# Shaping a minibinder for the acidic face of a DUF2750 protein

How does a small protein grip a surface crowded with negative charge? Aspartates and glutamates offer salt bridges, but they are already comfortable in water, and each new pairing must repay the cost of displacing it. Our target, a DUF2750 domain-containing protein, mixes these acids with aromatic rings, other nonpolar side chains and exposed backbone.

The target sequence: MSKRENTEKLNETLSWLKKRRNIVKALLDGETVEFFDDEGYHVCFASIESDELMKTLHHYRSVSVVQPVNAANDLIWKALPDVRFIAMDFNKDWYGYKNSIHPEDFGWMLDDGKEHRIVPIPEEMFWLLPKFSENKWKKSLLVRPSNV

The starting minibinder, which presents two helices to this surface: KRTLEEKFERRISQAAFIFNERLKRVKKRNKGKLTPEEIKEITERHLKRVEYYREKYRKKKKKEEQQ

The two are predicted to dock like this:
């Protein structure tokens, strides 16, 4: 095993441990933590066994650390008053969503699966949104700020 | 509480919605026209997505029947 390969594995392990620490800390502090699966996000309460958390860590997020939407111009949210989430799919098309979503292999999926809660965003408005490459579309989730 | 069938149907419904919106966007970009190549590409991507959900459903259904 090369030094480079070993360093990469250690950095991946470190990143994973940091995420676990943050989720466990959020639970200990009494903050809301969500677990997602193919049915959507579910509120998790204390007493998650550490083995279960280790196996499914990528399905957890702390609600208190949900990314701010400072990367999007406030005009997009004013133009889409019922939209709670905005995300880009792998075709670089942006959609607004009225309900919670999660990423899957072929795009973002509404947790409740009701397509009338999807608001296509016209290409003319894309300049109000951040730029992501196609291979980064899973990192494109934008959340409506509470003050808009 | 949703059944496996209801979850599958909702995924297919959303996939169809996204497919139609992609067709509309590409058509608008091309001033009202879609080439056969564009239709084929968009349709093939959609069919891959649908087959992925069908395969997921089959696996979950088989597991359910074994319980």
């Amino acid at each position: 095993m090369s030094k480079r390969e070993n360093t990469e594995k250690l950095n991946e392990t470190l990143s994973w441990l940091k995420k676990r620490r943050n989720i466990v800390k959020a639970l200990l502090d009494g903050e809301t933590v969500e677990f997602f699966d193919d049915e959507g996000y579910h509120v998790c309460f204390a007493s998650i066994e550490s083995d279960e958390l280790m196996k499914t860590l990528h399905h957890y997020r702390s609600v208190s650390v949900v990314q701010p939407v400072n990367a999007a111009n406030d005009l997009i949210w004013k133009a889409l008053p019922d939209v709670r989430f905005i995300a880009m799919d792998f075709n670089k098309d942006w959609y607004g969503y009225k309900n919670s979503i999660h990423p899957e292999d072929f795009g973002w999926m509404l947790d409740d699966g009701k397509e009338h809660r999807i608001v296509p965003i016209p290409e003319e408005m894309f300049w109000l949104l951040p730029k992501f490459s196609e291979n980064k579309w899973k990192k494109s989730l934008l959340v409506r700020p509470s003050n808009v | 509480k949703r059944t496996l069938e209801e979850k599958f149907e909702r995924r297919i419904s959303q996939a169809a919605f996204i497919f139609n919106e992609r067709l509309k966007r590409v058509k608008k970009r091309n001033k009202g026209k879609l080439t056969p190549e564009e239709i084929k590409e968009i349709t093939e991507r959609h069919l891959k997505r649908v087959e992925y959900y069908r395969e997921k459903y089959r696996k979950k259904k088989k597991k359910e029947e074994q319980q």

All structures and binding effects here are model predictions, and experiments might show something different. Each design is made from, and compared with, the best one so far, called the template. Edits are always to the binder, and target residues are identified as such.

## 1. R2E, E21R and R29S

Binder R2, in the opening loop, hydrogen-bonds to the backbone of target D112. On helix 1, E21 rests against target Y95 and P120, and R29 pairs with target E123. What happens when R2E and E21R reverse two charges and R29S removes another?

The result is expected to be a much weaker binder, and it has no reliable placement on the target. Losing arginines beside target acids is a plausible cause, though no single edit can be blamed.

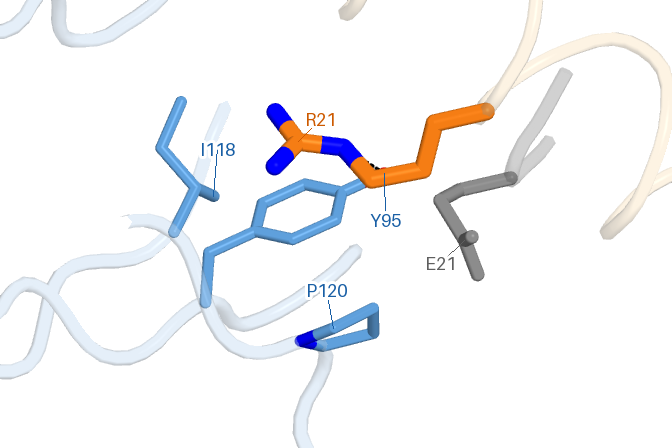
E21R beside target Y95, I118 and P120, with the old side chain gray, the new one orange and target residues blue. Here and below, any dashes link polar atoms that lie close in one sampled model; the text goes by what most predictions agree on, which may be fewer bonds.

## 2. R22A

R22, on helix 1, lies against target N91 and forms a salt bridge with target D93. What does trimming it to a methyl group with R22A do?

The edit is predicted to be damaging. A22 only grazes target Y95, and hydrogen bonds from helix 2 to target N91 and D105 disappear. Binder R49 finds target D89, but this apparently cannot make up for the losses.

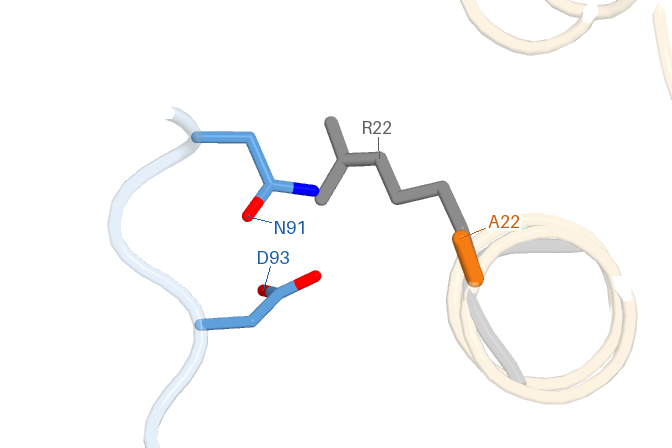
R22A with target N91 and D93.

## 3. K7Y, E21Y and R49N

K7, early in helix 1, pairs with target E39, while E21 covers target Y95 and P120. On helix 2, R49 leans on target F106. How do K7Y, E21Y and R49N, all neutral replacements, fare together?

They make a far poorer predicted binder, with no trustworthy bound arrangement. A lost salt bridge or crowding by the new rings could contribute, but we cannot separate these effects.

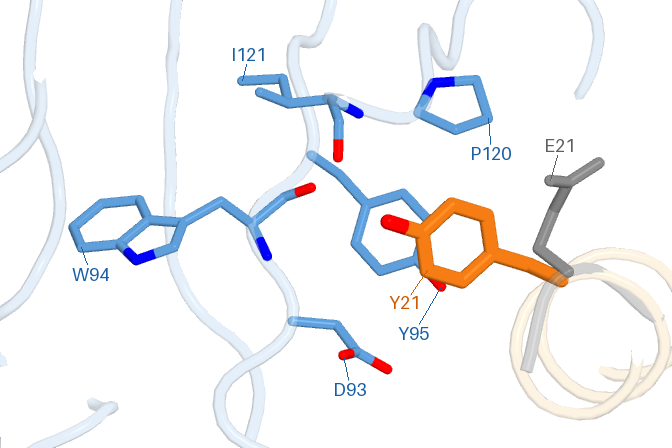
E21Y laid onto the template's pose, near target D93, Y95 and P120.

## 4. R11W

R11, on helix 1, forms a salt bridge with target E104 and lies along target M109. What follows when R11W exchanges its charge for a broad aromatic surface?

This edit is predicted to be severely damaging, leaving the binder's position uncertain. Arginine probably suits this spot because it offers both a flexible stem to the methionine and a charged tip to the acid.

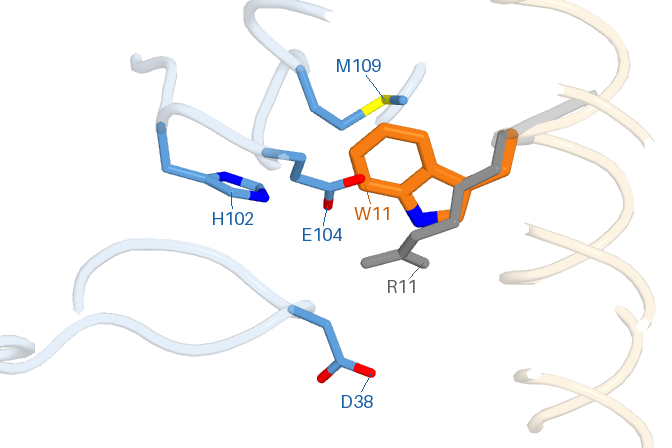
R11W laid onto the template's pose, among target D38, H102, E104 and M109.

## 5. K7E, R10Q and Q14Y

Along helix 1, K7 pairs with target E39 and R10 touches target G113. Q14 hydrogen-bonds to the backbone of target W108 and L110 while nestling against target M109 and I118. Where do K7E, R10Q and Q14Y take us?

We get a poorer predicted binder. Q10 hydrogen-bonds to target H116, and Y14 keeps the bond to target W108 but loses the one to L110. E7 has no lasting partner, perhaps because nearby acids repel it, though its share of the damage is unknown.

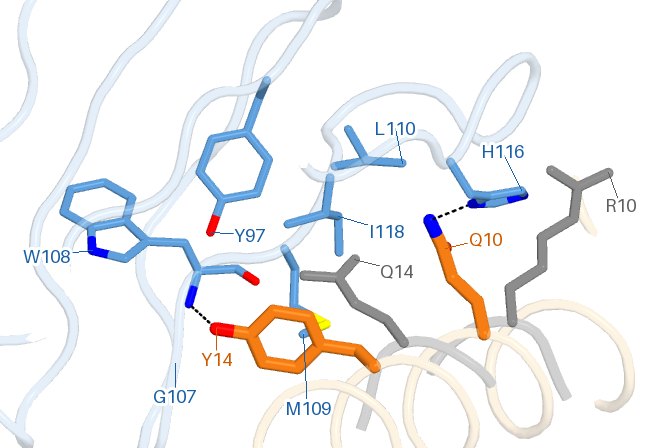
Q14Y and R10Q with target W108, M109, L110, H116 and I118.

## 6. R45N

R45, on helix 2, touches target F90 and hydrogen-bonds to target N91. What comes of R45N, which leaves a short, neutral amide?

The edit is predicted to be advantageous, and this design becomes the template. N45 still meets target F90 but gives up the hydrogen bond, while binder K48 settles against target F106. That bond seems dispensable, although the contacts do not clearly explain the gain.

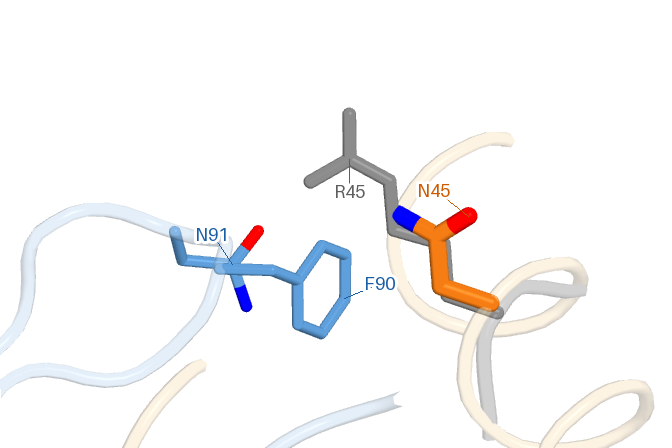
R45N beside target F90 and N91.

## 7. R10I, Q14R and R25Q

In this template, R10 bonds to the backbone of target G113, and Q14 to that of target W108 and L110. Farther along helix 1, R25 pairs with target D93, touches target E123 and bonds to the backbone of target I121. What should we expect from R10I, Q14R and R25Q?

The combination is expected to be a much weaker binder, and it docks differently. I10 meets target M109 and E115, and R14 reaches target Y97, W108 and E115, but Q25 merely brushes target P122. Losing the R25 network may drive the shift, although the edits are entangled here.

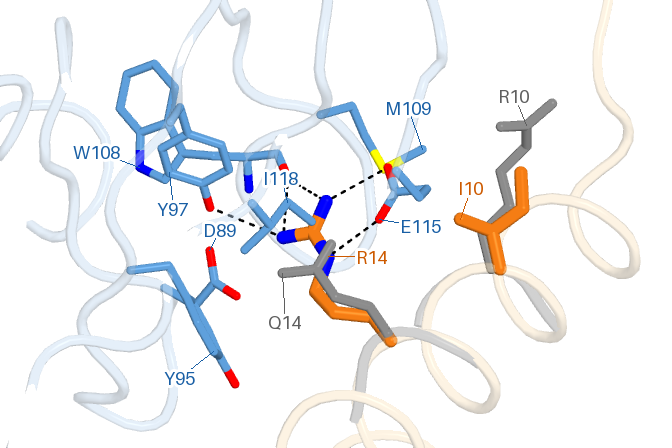
Q14R and R10I near target Y97, W108, M109 and E115, with the template laid onto this design's pose.

## 8. Q14R

Q14 holds the backbone of target W108 and L110 through its compact amide. What does Q14R do alone?

It is predicted to be highly damaging in this template. No dependable pose emerges, so contacts cannot tell us why. Possibly the longer side chain does not fit with the binder seated as it is.

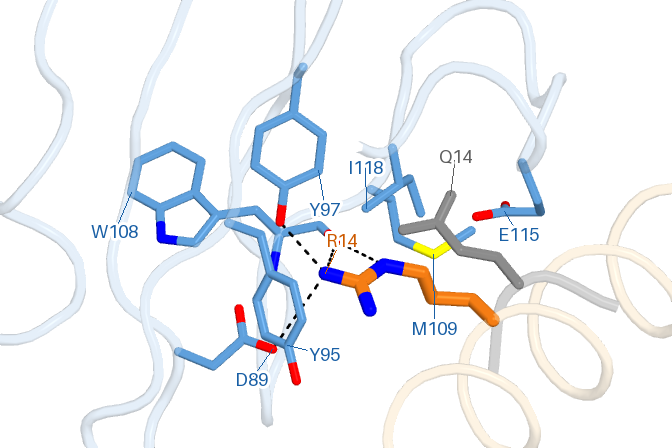
Q14R with target Y95, Y97, W108, M109 and E115.

## 9. L4P, A16N and R25Q

L4 and A16, both on helix 1, have no persistent target contact, whereas R25 engages target D93, I121 and E123. How does the binder respond to L4P, A16N and R25Q?

It becomes a far poorer predicted binder whose placement is unresolved. Proline and asparagine both tend to destabilize helices, so edits away from the interface might add to the cost of removing R25.

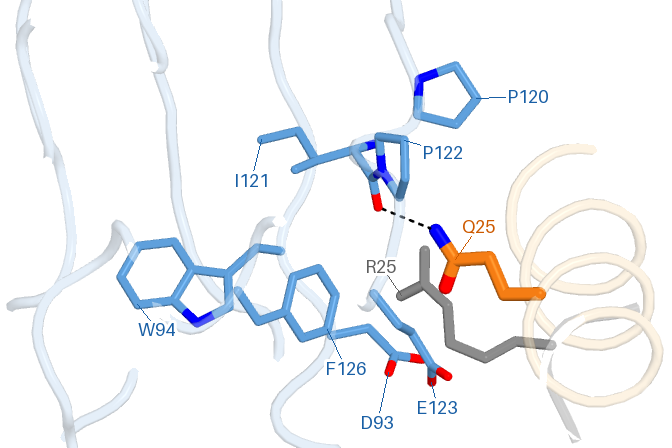
R25Q among target D93, P120, I121, P122 and E123.

## 10. R25Q

And what if R25Q is the only edit, replacing the arginine that links target D93 with the backbone of target I121?

By itself it is predicted to be strongly damaging. The binder adopts another pose, with Q25 bonding to the backbone of target P120. Glutamine can still donate hydrogen bonds, so arginine's charge and reach are probably what matter.

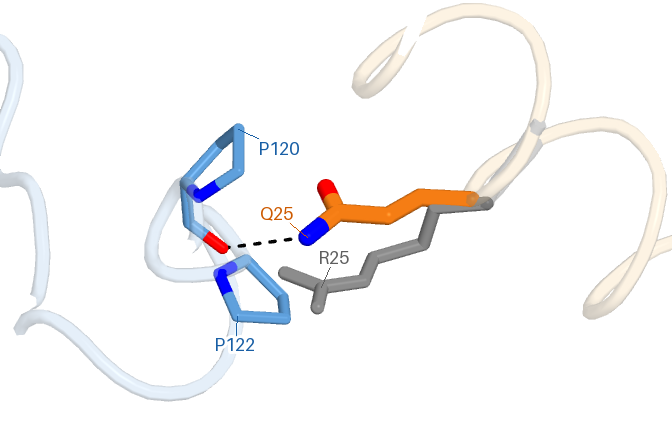
R25Q near target P120 and P122, with the template laid onto this design's pose.

## 11. F17N, I18N and E21L

In the middle of helix 1, F17 lies across target E115, I118 and P120. I18 touches target Y95, and E21 meets target Y95 and P120. What happens when F17N, I18N and E21L redistribute the nonpolar surface?

This design is expected to be a much weaker binder, and no convincing complex forms in the prediction. Small polar amides likely cover this largely hydrophobic patch poorly. The leucine's own effect remains unknown.

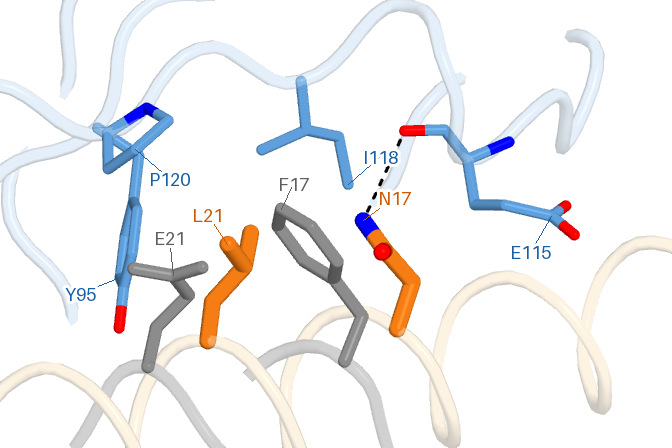
F17N and E21L with target Y95, E115, I118 and P120.

## 12. Q14R, N45M and R49M

Q14 bonds to the backbone of target W108 and L110, while on helix 2, N45 touches target F90 and R49 touches target F106. How does Q14R behave alongside N45M and R49M?

Together they yield a better predicted binder, and all three edits enter the template. R14 hydrogen-bonds to target Y97 and the W108 backbone and rests on target M109. M45 meets target F90, and M49 spans target F90 and F106.

Flexible, nonpolar methionine suits aromatic rings. Since Q14R alone is predicted to be damaging, one or both methionines may seat the binder in a way that accommodates the arginine.

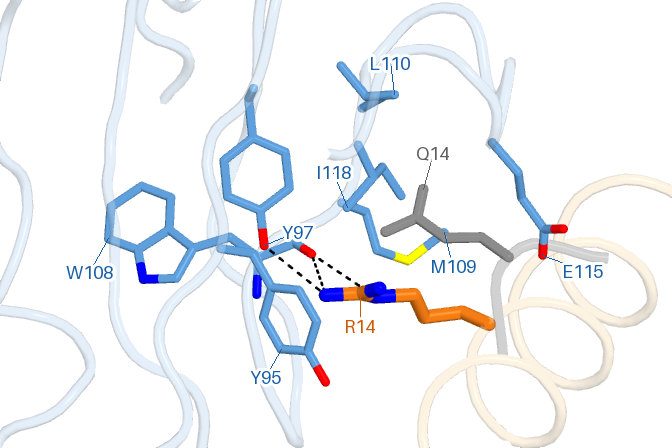
Q14R among target Y97, W108, M109 and L110.

## 13. E21N

E21 still sits against target Y95 and P120. What changes when E21N shortens it and removes its charge?

The edit is predicted to be tolerated, with about the same result, so the template keeps E21. N21 touches the same target residues, suggesting that this contact does not need a negative charge.

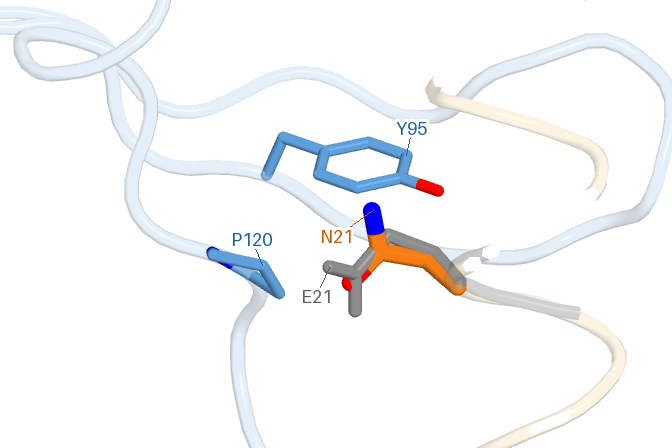
E21N against target Y95 and P120.

## 14. R14Q

R14 bonds to target Y97 and the W108 backbone. What if R14Q restores the original glutamine while the methionines stay?

The reversal is expected to give a much weaker binder. Q14 recovers its backbone bonds to target W108 and L110, but the bond to target Y97 goes and binder M49 leaves target F90. Read beside design 8, this suggests that the preferred residue at position 14 depends on what helix 2 carries.

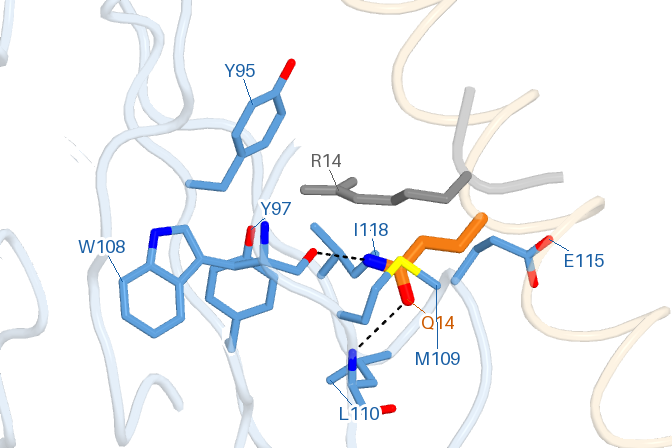
R14Q with target Y97, W108, M109, L110 and I118.

## 15. R11K, R25W and Y52S

Here R11 pairs with target E39 and E104, and R25 holds target D93 and I121. Y52, on helix 2, bonds to target D105 and lies against target F106. What do R11K, R25W and Y52S do together?

They are predicted to be very damaging, and the binder sits in a different pose. K11 pairs with target D89, W25 lies on target P122 and E124, and S52 bonds to target N91. These fresh contacts apparently cannot replace the old ones. Design 10 makes the loss of R25 a suspect, without clearing the other edits.

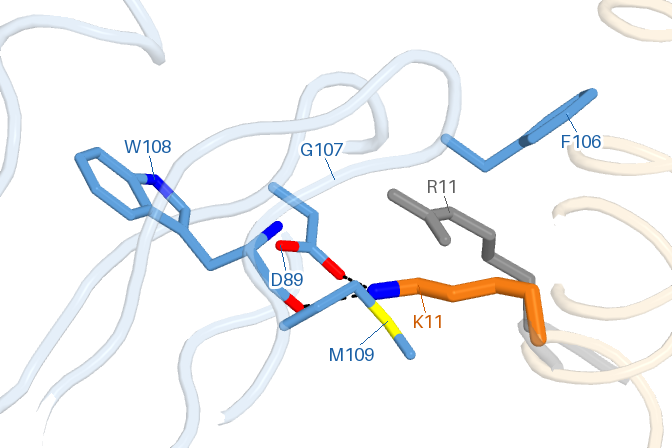
R11K near target D89, F106, W108 and M109, with the template laid onto this design's pose.

## 16. F17N, K28R and Y53M

On helix 1, F17 covers target Y95, E115 and I118, and K28 pairs with target E124. On helix 2, Y53 bonds to target E104 and touches target F106. What is the effect of F17N, K28R and Y53M?

A far poorer predicted binder results, and the template stands. N17 retains only a hydrogen bond to target E115, R28 finds no stable partner, and M53 scarcely reaches target D105 and F106. Lost aromatic packing is a likely contributor, alongside the missing salt bridge.

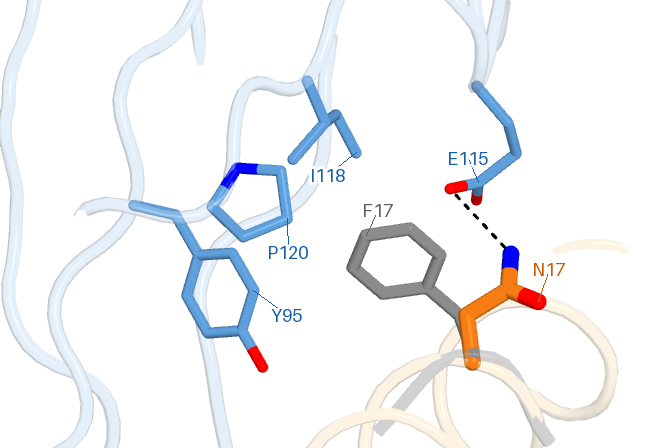
F17N with target Y95, E115, I118 and P120.

## What does this target want?

The best overall is design 12, which differs from the start by Q14R, R45M and R49M. It is expected to be a much stronger binder than the starting sequence, and its interface is modelled with confidence.

Its sequence: KRTLEEKFERRISRAAFIFNERLKRVKKRNKGKLTPEEIKEITEMHLKMVEYYREKYRKKKKKEEQQ

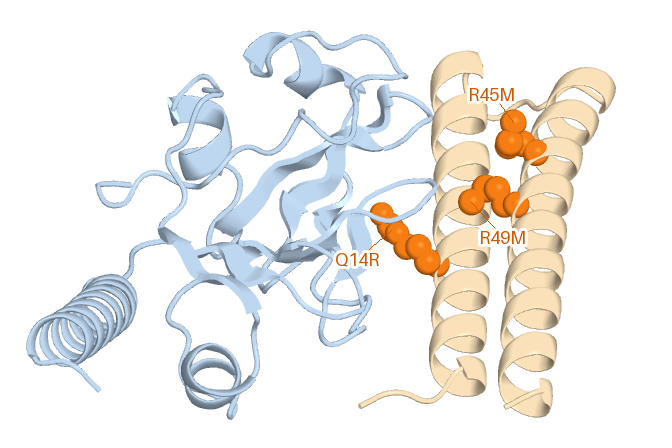
The final complex, with the target pale blue, the binder pale orange and side chains that differ from the start as orange spheres.

The predictions favor long, positive side chains along helix 1. Single edits support R11, facing target E39 and E104, and R22 and R25, facing target D93, with R25 also bonding to target backbone. Between them, F17 covers target Y95 and I118, though the case for its ring rests on combined edits. Position 21 accepts either glutamate or asparagine.

On helix 2, the predictions favor methionines at 45 and 49 against target F90 and F106, taken together with arginine at 14 on helix 1. Y52 and Y53 add aromatic packing and hydrogen bonds to target D105 and E104, although neither is tested alone.

They disfavor removing the arginines at 11, 22 or 25, combinations that put small polar residues over the hydrophobic patch, and choosing position 14 without regard to helix 2.